A loop tyrosine stands out on this hydrophobin from Puccinia striiformis f. sp. tritici: it ends a mostly nonpolar stretch, offering both a ring to pack against and a hydroxyl to hydrogen-bond with. The binder is an antibody Fv, numbered sequentially along each chain. All structures and outcomes here are computed, and none comes from an assay.

Target: MLRFFRLAALVLLMTSWEVAGDTYDAKTRTTYFGCHKNVDAVCSELGPAGIMQTLTWADRLHPKKRDYACHSGKHPHCCDQGRYQHISLGKPVTVVVGAIPYCTGDGQ

Starting Fv: VH: QVQLVQSGAEVKKPGASVKVSCKAFGYTFTDYLIHWVRQAPGQGLEWVGWIYPKNGIANYAQKFQGRVTMTRDTSISTAYMELSRLRSDDTAVYYCARGEKKHRALAIWGQGTMVTVSS VL: DIQMTQSPSSVSASVGDRVTIACRASESIYKALNWYQQRPGKAPQLLIYAASDLESGVPSRFSGSGSGTDFTLTINSLQPEDFATYYCQQNDNISFTFGGGTKLEIK

Here is the predicted structure of the unmutated complex.
């Protein structure tokens, strides 16, 4: 009983400490992140020539939480709602490397 | 407090090269694109190219491809533009400008560097 | 590179007038269109970004509109300090391209 609570407390502390910011899982090459209300969660991937980066929707982990994932080594961003809605149109959305306009994070 | 300070005026002969510097103050130099824009006397603005100081990757306007090289030294927060095989029609004021993170438009400009190419 | 065509090349107007300046892109640039003001002997100053968003400190008499290929800058109730040259500029692609400029002169 006491050893179980100590192990559970350590796991909870590790998971809650990691939930306070972005968490990268190297085995799956996945970054887990959260965004505040009324924004769009976006992932960025550097293009082959290093001049452009491509934007895709982040994977929403839970329907009623703001928990997201960027897979395949992509970088996480929280963007102004609607700014990059044309990601949904099926053509690649690309922006110049560096900070992505109207988004958090440093981009590629 | 944020500013860009450029090197002084240059006079060159046709066929020479010129290297203009742009020193950044008051912000994290590696976080923002640096653009170069020129203006011939009495003429409009002409975009030359940009450099991303974080990784040193640059992109040039098609007109300048093969004659311009943009570099930076992150240890002194300074960007450089070198234009080779100068002609008289390269006479212009050369500006550096910072692309803003939010919208990438050019809100912060250097004072300009006059480059005169004459025989 | 995307070509930007700006018109007119010059305009004469009086204080208090309404002036409209046009800018056309050779291909769609969505809303990636900026406007700059340049006074003689000075570096350009940003007025408008993303077609219609005013830069901080820019008077509300300036407004921008458009998307795709056709854009306008409107100055309502011209002031003496507004007599300058205006440039549009696209930043949709990896290149940035300026329009030819519009010189606004006092009548």
């Amino acid at each position: 009983m006491l050893r179980f609570f100590r192990l559970a407390a350590l796991v909870l502390l590790m998971t809650s400490w990691e939930v306070a910011g972005d968490t990268y899982d190297a085995k799956t090459r996945t970054t887990y992140f959260g965004c505040h209300k009324n924004v769009d969660a976006v992932c960025s991937e550097l293009g082959p020539a290093g001049i452009m980066q491509t934007l895709t929707w982040a994977d929403r982990l839970h329907p009623k939480k703001r928990d997201y994932a960027c897979h395949s080594g992509k970088h996480p961003h929280c963007c102004d709602q609607g700014r990059y809605q044309h990601i949904s149109l099926g053509k690649p959305v690309t922006v110049v490397v560096g900070a992505i306009p109207y988004c958090t994070g440093d981009g590629q | 407090q944020v500013q860009l300070v450029q090197s002084g005026a240059e006079v060159k002969k046709p066929g020479a090269s010129v290297k203009v510097s742009c020193k950044a103050f008051g912000y994290t130099f590696t976080d923002y694109l640096i653009h170069w824009v020129r203006q011939a006397p009495g003429q409009g603005l002409e975009w030359v190219g940009w450099i991303y100081p974080k990784n040193g990757i640059a992109n040039y306007a098609q007109k300048f491809q093969g004659r311009v090289t943009m570099t930076r030294d992150t240890s002194i927060s300074t960007a450089y533009m070198e234009l080779s095989r100068l002609r008289s029609d390269d006479t212009a004021v050369y500006y550096c400008a910072r692309g803003e993170k939010k919208h990438r438009a050019l809100a912060i400009w250097g004072q300009g560097t006059m480059v005169t190419v004459s025989s | 590179d995307i070509q930007m065509t700006q018109s007119p090349s010059s305009v004469s107007a009086s204080v208090g007038d309404r002036v409209t300046i046009a800018c056309r892109a050779s291909e769609s640039i969505y809303k990636a269109l900026n406007w700059y003001q340049q006074r003689p002997g000075k570096a350009p100053q940003l007025l408008i970004y993303a077609a219609s968003d005013l830069e901080s400190g820019v008077p509300s008499r300036f407004s921008g509109s458009g998307s795709g290929t056709d854009f306008t800058l409107t100055i309502n109730s011209l002031q003496p300090e507004d007599f300058a040259t205006y440039y549009c500029q696209q930043n949709d692609n990896i290149s940035f391209t300026f329009g030819g400029g519009t010189k606004l002169e006092i009548k």

Initially, CDR-H3 lies along the target's Val96 to Tyr102 stretch, CDR-H2 touches part of it plus target Ile51, and CDR-L3 meets target Ile51 and Met52. Each candidate is built on and compared with the best so far, the working design.

The model suggests that light-chain Lys31→Trp leaves affinity higher than before. This CDR-L1 lysine has no stable partner, whereas tryptophan rests against target Arg83, Tyr84 and Tyr102 and hydrogen-bonds to the Arg83 backbone. Light-chain Ala50 also gains contact with target Tyr102, and light-chain Asp53 forms a salt bridge with target Arg83. A broad ring probably suits this aromatic patch better than a positive charge beside an arginine. The change is kept.

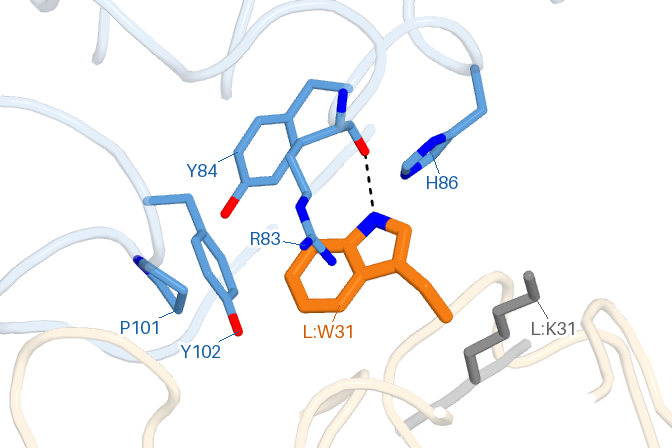
Light-chain Lys31→Trp, with the old side chain gray, the new one orange, and target residues including Arg83, Tyr84 and Tyr102 blue. These views use one predicted model apiece and draw its polar contacts as dashes; the text follows the consensus of the predictions, so the two can differ.

Introduce heavy-chain Tyr52→His + heavy-chain Lys102→His + light-chain Tyr30→Leu and you get a steep decline in predicted binding. The original residues touch target Val97 and Gly98, Tyr102, and His86, respectively. The candidate cannot be placed reliably, so no one change can be blamed.

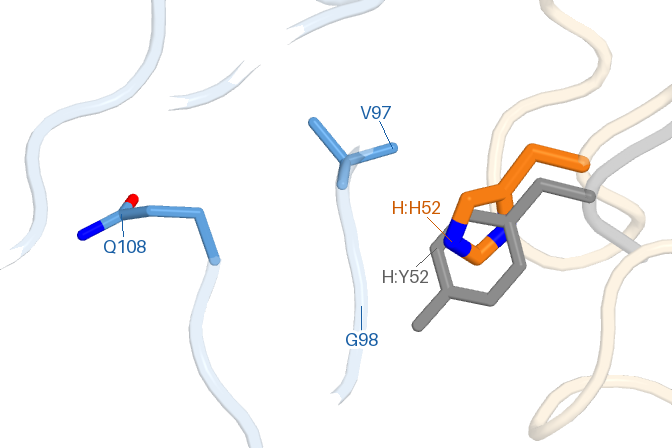
Heavy-chain Tyr52→His near target Val97, Gly98 and Gln108.

Modelled binding with light-chain Trp31→Ala worsens sharply. No trustworthy complex emerges, but a methyl group presumably cannot span target Arg83, Tyr84 and Tyr102 as the indole does. Tryptophan stays.

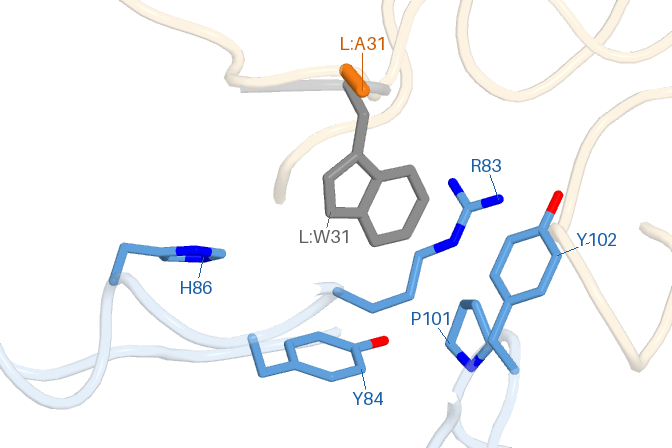
Light-chain Trp31→Ala, overlaid on the earlier pose, with target Arg83, Tyr84 and Tyr102.

Heavy-chain Lys102→Arg + Arg104→Tyr makes the Fv a stronger predicted binder. In CDR-H3, Arg102 retains lysine's packing and backbone hydrogen bond with target Tyr102 and adds a salt bridge to target Asp80. Tyrosine at heavy-chain 104 preserves packing with target Val96 and Pro101 and bonds to the Val96 and Ala99 backbones, losing the bond to Val97 but reaching Val95. A ring plausibly suits that nonpolar surface, although this candidate cannot divide the credit. Both changes enter the working design.

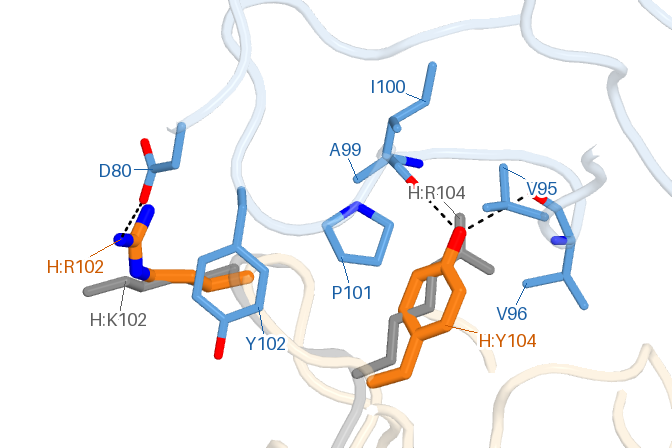
Heavy-chain Lys102→Arg + Arg104→Tyr with target Asp80, Val95, Val96, Pro101 and Tyr102.

The model puts affinity with heavy-chain Ile57→Val + light-chain Asp92→Tyr + light-chain Asn93→Gly higher than before. Valine meets target Ile51 just as isoleucine does. In CDR-L3, position 92 still grazes target Thr94 and now brushes His86, while 93 remains at the edge of target Val96. These small differences do not explain the gain, but all three changes carry forward.

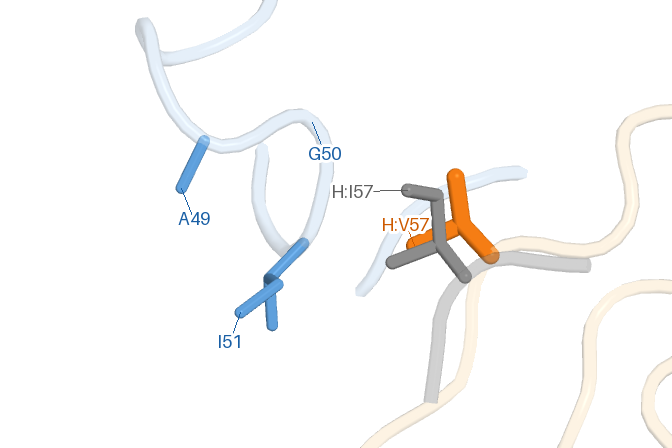
Heavy-chain Ile57→Val beside target Ala49, Gly50 and Ile51.

Introduce heavy-chain Arg102→Met + light-chain Ala50→Leu and computed binding falls a long way. Both original residues touch target Tyr102, and the arginine also pairs with target Asp80. Methionine cannot supply that charge and leucine may crowd the tyrosine, though there is no dependable structure to check.

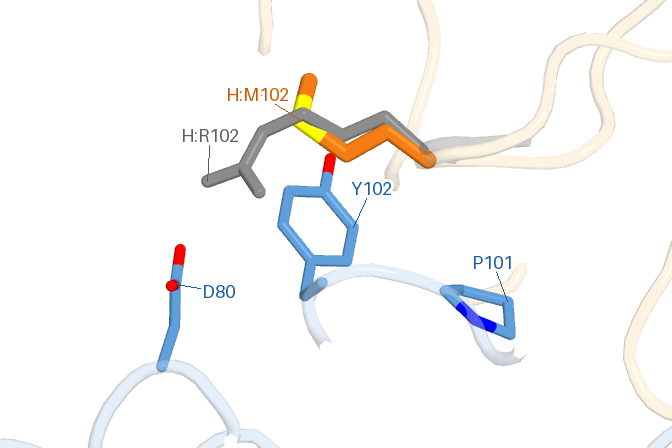
Heavy-chain Arg102→Met, overlaid on the earlier pose, with target Asp80, Pro101 and Tyr102.

Predicted binding with heavy-chain Trp50→Val + light-chain Asp53→Phe worsens greatly. The tryptophan covers target Ile51, Val96 and Val97, while the aspartate pairs with target Arg83 and hydrogen-bonds to Tyr102. The new arrangement is uncertain, and either reduced nonpolar coverage or lost polar bonds could be responsible.

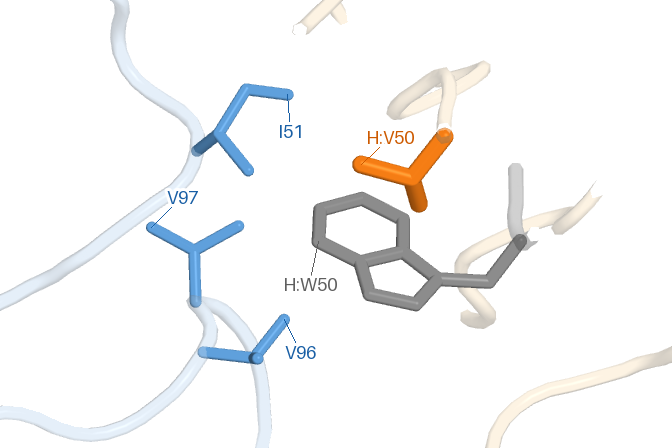
Heavy-chain Trp50→Val with target Ile51, Val96 and Val97.

Heavy-chain Tyr52→Phe + heavy-chain Lys101→Leu + light-chain Tyr92→Asp leaves a much weaker binder in the model. Beforehand, the two heavy-chain residues lie against target Val97, Gly98 and Ala99, and the light-chain tyrosine skims target His86 and Thr94. Without a credible pose, the missing hydroxyl and the altered charges cannot be disentangled.

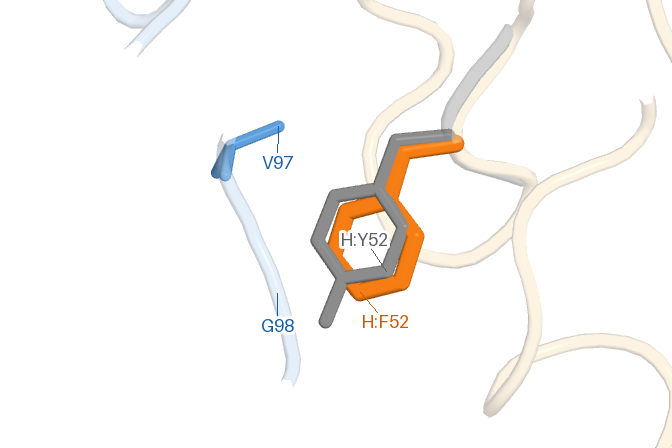
Heavy-chain Tyr52→Phe, overlaid on the earlier pose, with target Val97 and Gly98.

The model suggests that light-chain Trp31→Asn + Asn91→Asp leaves affinity far lower. Where tryptophan covers target Arg83, Tyr84, Pro101 and Tyr102, asparagine only brushes Arg83 and loses the backbone bond, a likely source of damage. Light-chain 91 has no lasting target contact in either form, while heavy-chain Tyr104 loses its packing against target Ala99.

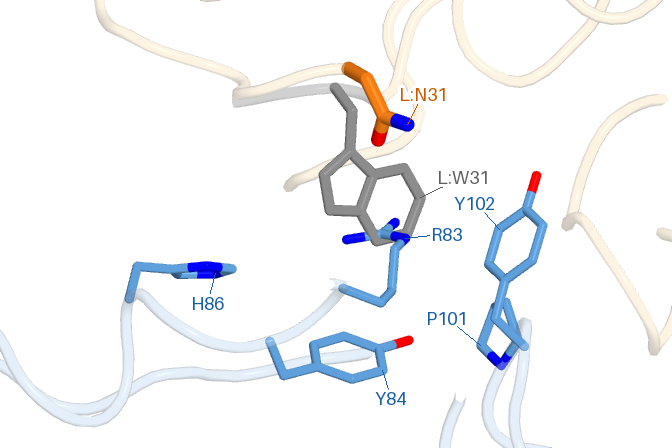
Light-chain Trp31→Asn with target Arg83, Tyr84, Pro101 and Tyr102.

Introduce light-chain Phe96→Trp and you get a decline in predicted binding. This CDR-L3 phenylalanine sits against target Val96, which tryptophan hardly reaches despite its size. The larger ring probably cannot settle into the same space.

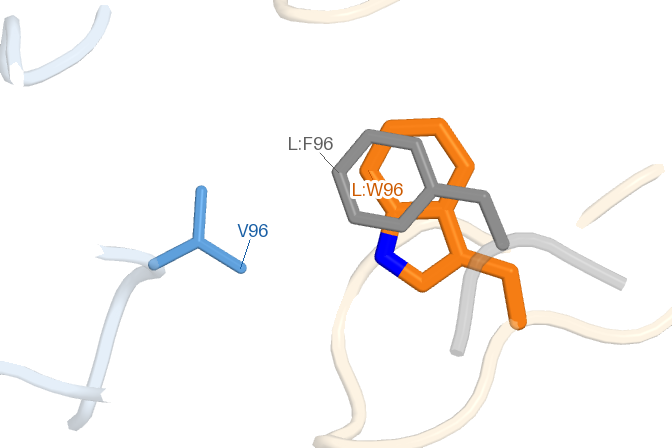
Light-chain Phe96→Trp beside target Val96.

Computed binding with light-chain Asn91→Asp alone worsens. Neither residue holds a target contact, so the effect looks indirect: heavy-chain Tyr104 loses packing with target Ala99, although light-chain Tyr49 gains some with target Tyr102. The drop is smaller than when light-chain Trp31→Asn accompanies it, suggesting that losing the tryptophan carries its own cost.

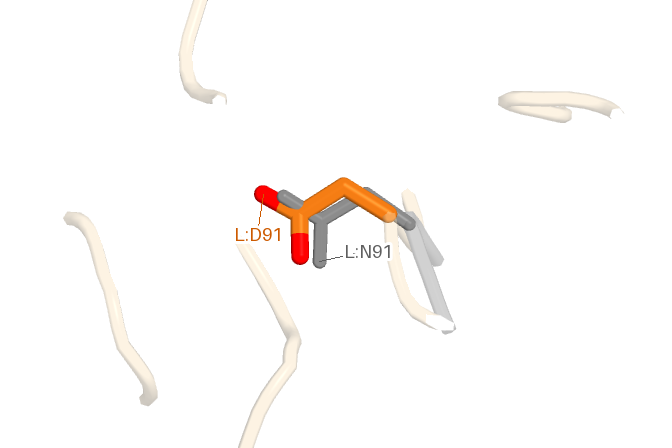
Light-chain Asn91→Asp, with no target residue near enough to draw.

Heavy-chain Tyr104→Trp leaves a far weaker predicted binder. Tryptophan still meets target Val95, Val96 and Pro101 and bonds to the Ala99 backbone, but gives up the Val96 backbone bond and the Ala99 packing. Being aromatic seems insufficient here; tyrosine's shape and hydroxyl probably matter too.

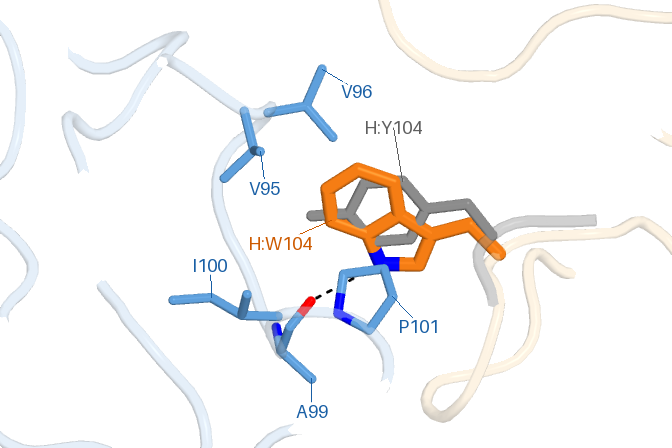
Heavy-chain Tyr104→Trp with target Val95, Val96, Ala99 and Pro101.

According to the model, heavy-chain Tyr52→Asp + heavy-chain Asn59→Asp + light-chain Tyr92→Phe leaves affinity much lower. The original heavy-chain pair touches target Val97, Gly98 and Ile51, while light-chain 92 is peripheral. Placing two carboxylates against a nonpolar surface may be costly, but no reliable complex is available to support that reading.

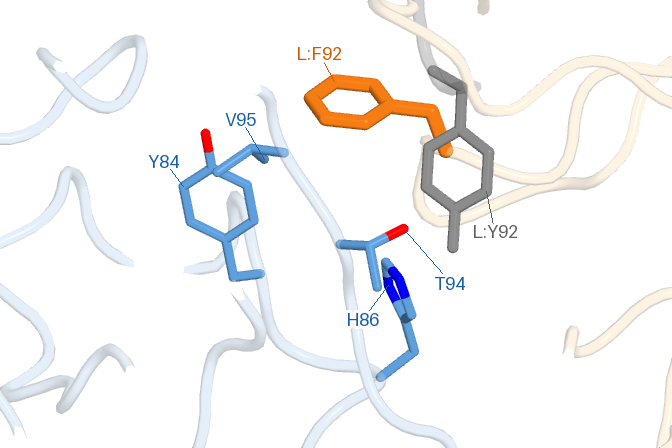
Light-chain Tyr92→Phe near target Tyr84, His86, Thr94 and Val95.

Introduce heavy-chain Tyr52→His by itself and expected binding declines. Histidine stays against target Val97 and adds a bond to its backbone, but loses Gly98. Packing also disappears between heavy-chain Trp50 and target Val97, and between heavy-chain Tyr104 and target Ala99. The new hydrogen bond apparently does not repay those losses.

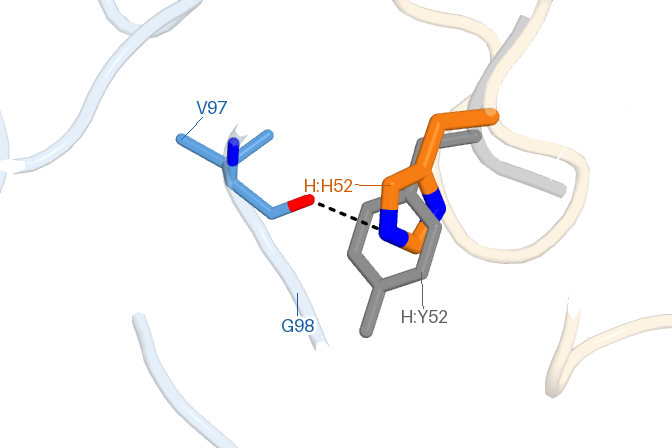
Heavy-chain Tyr52→His with target Val97 and Gly98.

Predicted binding with heavy-chain Arg102→Lys worsens sharply. Lysine keeps the packing and backbone bond with target Tyr102, but the salt bridge to target Asp80 goes, as does heavy-chain Tyr104's contact with target Val95. This reversal isolates the arginine's value. Since both residues are positive, its reach and forked guanidinium group are the likely advantage.

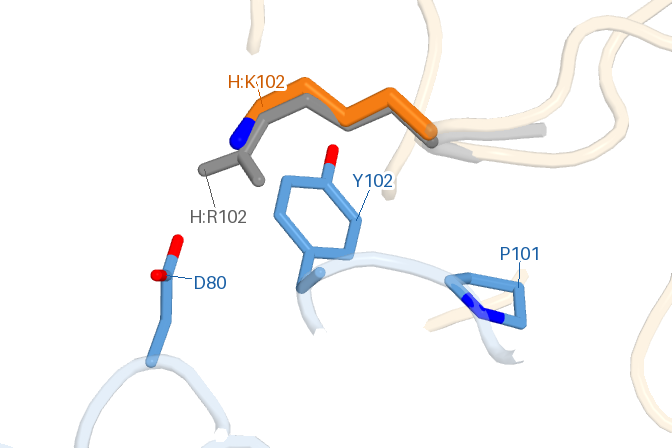
Heavy-chain Arg102→Lys with target Asp80, Pro101 and Tyr102.

Heavy-chain Arg102→Ser + heavy-chain Tyr104→Gln + light-chain Trp31→Lys gives a much weaker modelled binder. This removes the partner of target Asp80 and both rings that meet target Pro101. No convincing pose results, so the share of each loss is unknown.

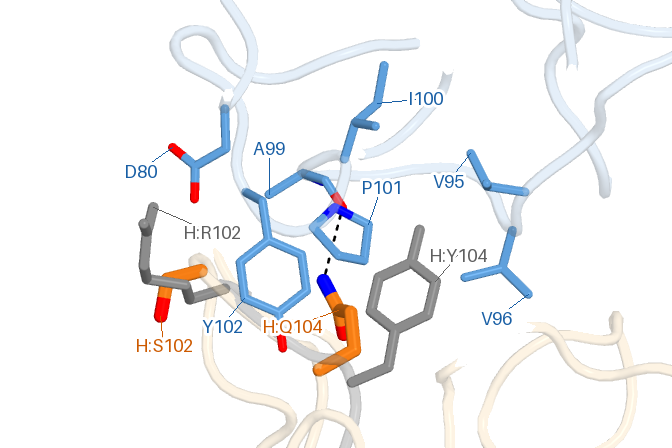
Heavy-chain Arg102→Ser + Tyr104→Gln with target Asp80, Val96, Pro101 and Tyr102.

The model suggests that heavy-chain Arg102→Phe + light-chain Ala50→Gly leaves affinity far lower. Phenylalanine cannot form the salt bridge to target Asp80, and glycine lacks the methyl that meets target Tyr102. Either could matter, but the new contacts are unresolved.

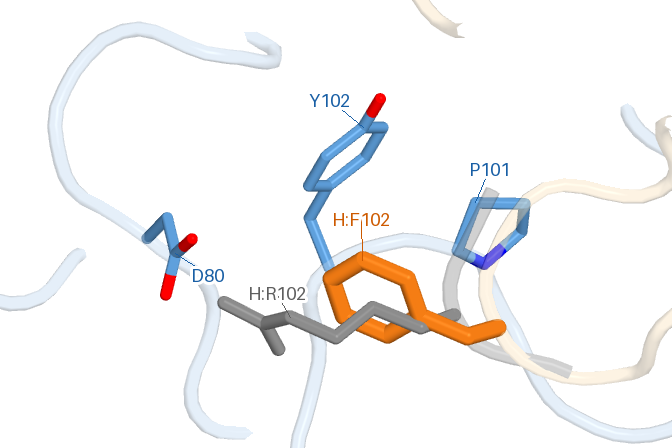
Heavy-chain Arg102→Phe with target Asp80, Pro101 and Tyr102.

The best design overall carries heavy-chain Ile57→Val + Lys102→Arg + Arg104→Tyr and light-chain Lys31→Trp + Asp92→Tyr + Asn93→Gly. It is predicted to bind far better than the start, with a confidently modelled interface.

Final Fv: VH: QVQLVQSGAEVKKPGASVKVSCKAFGYTFTDYLIHWVRQAPGQGLEWVGWIYPKNGVANYAQKFQGRVTMTRDTSISTAYMELSRLRSDDTAVYYCARGEKRHYALAIWGQGTMVTVSS VL: DIQMTQSPSSVSASVGDRVTIACRASESIYWALNWYQQRPGKAPQLLIYAASDLESGVPSRFSGSGSGTDFTLTINSLQPEDFATYYCQQNYGISFTFGGGTKLEIK

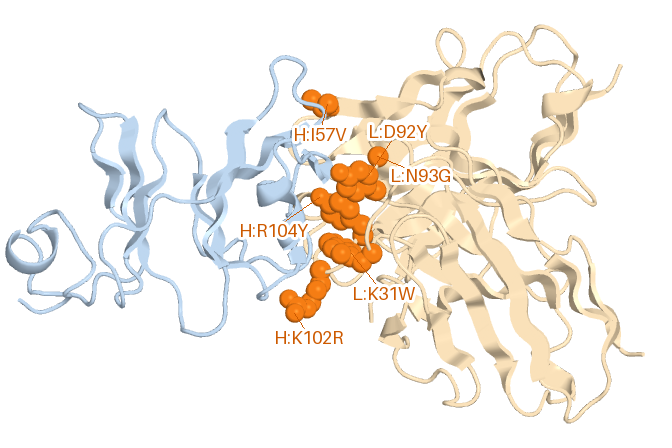
The final complex, with the target pale blue, the binder pale orange and the changed side chains as orange spheres.

Against this target, the predictions favor well-fitted aromatic rings backed by specific salt bridges. The clearest preferences are tryptophan at light-chain 31 across target Arg83, Tyr84 and Tyr102, arginine at heavy-chain 102 for target Asp80, and tyrosine at heavy-chain 104 to pack and hydrogen-bond along target Val95 to Pro101. Heavy-chain Tyr52 and light-chain Phe96 add useful packing on the target's valines. Heavy-chain Trp50 and light-chain Ala50 and Asp53 also look worth keeping, though that evidence comes only from combined changes. The predictions argue against shrinking light-chain 31, substituting even lysine at heavy-chain 102, enlarging heavy-chain 104 or light-chain 96 to tryptophan, and putting aspartate at light-chain 91.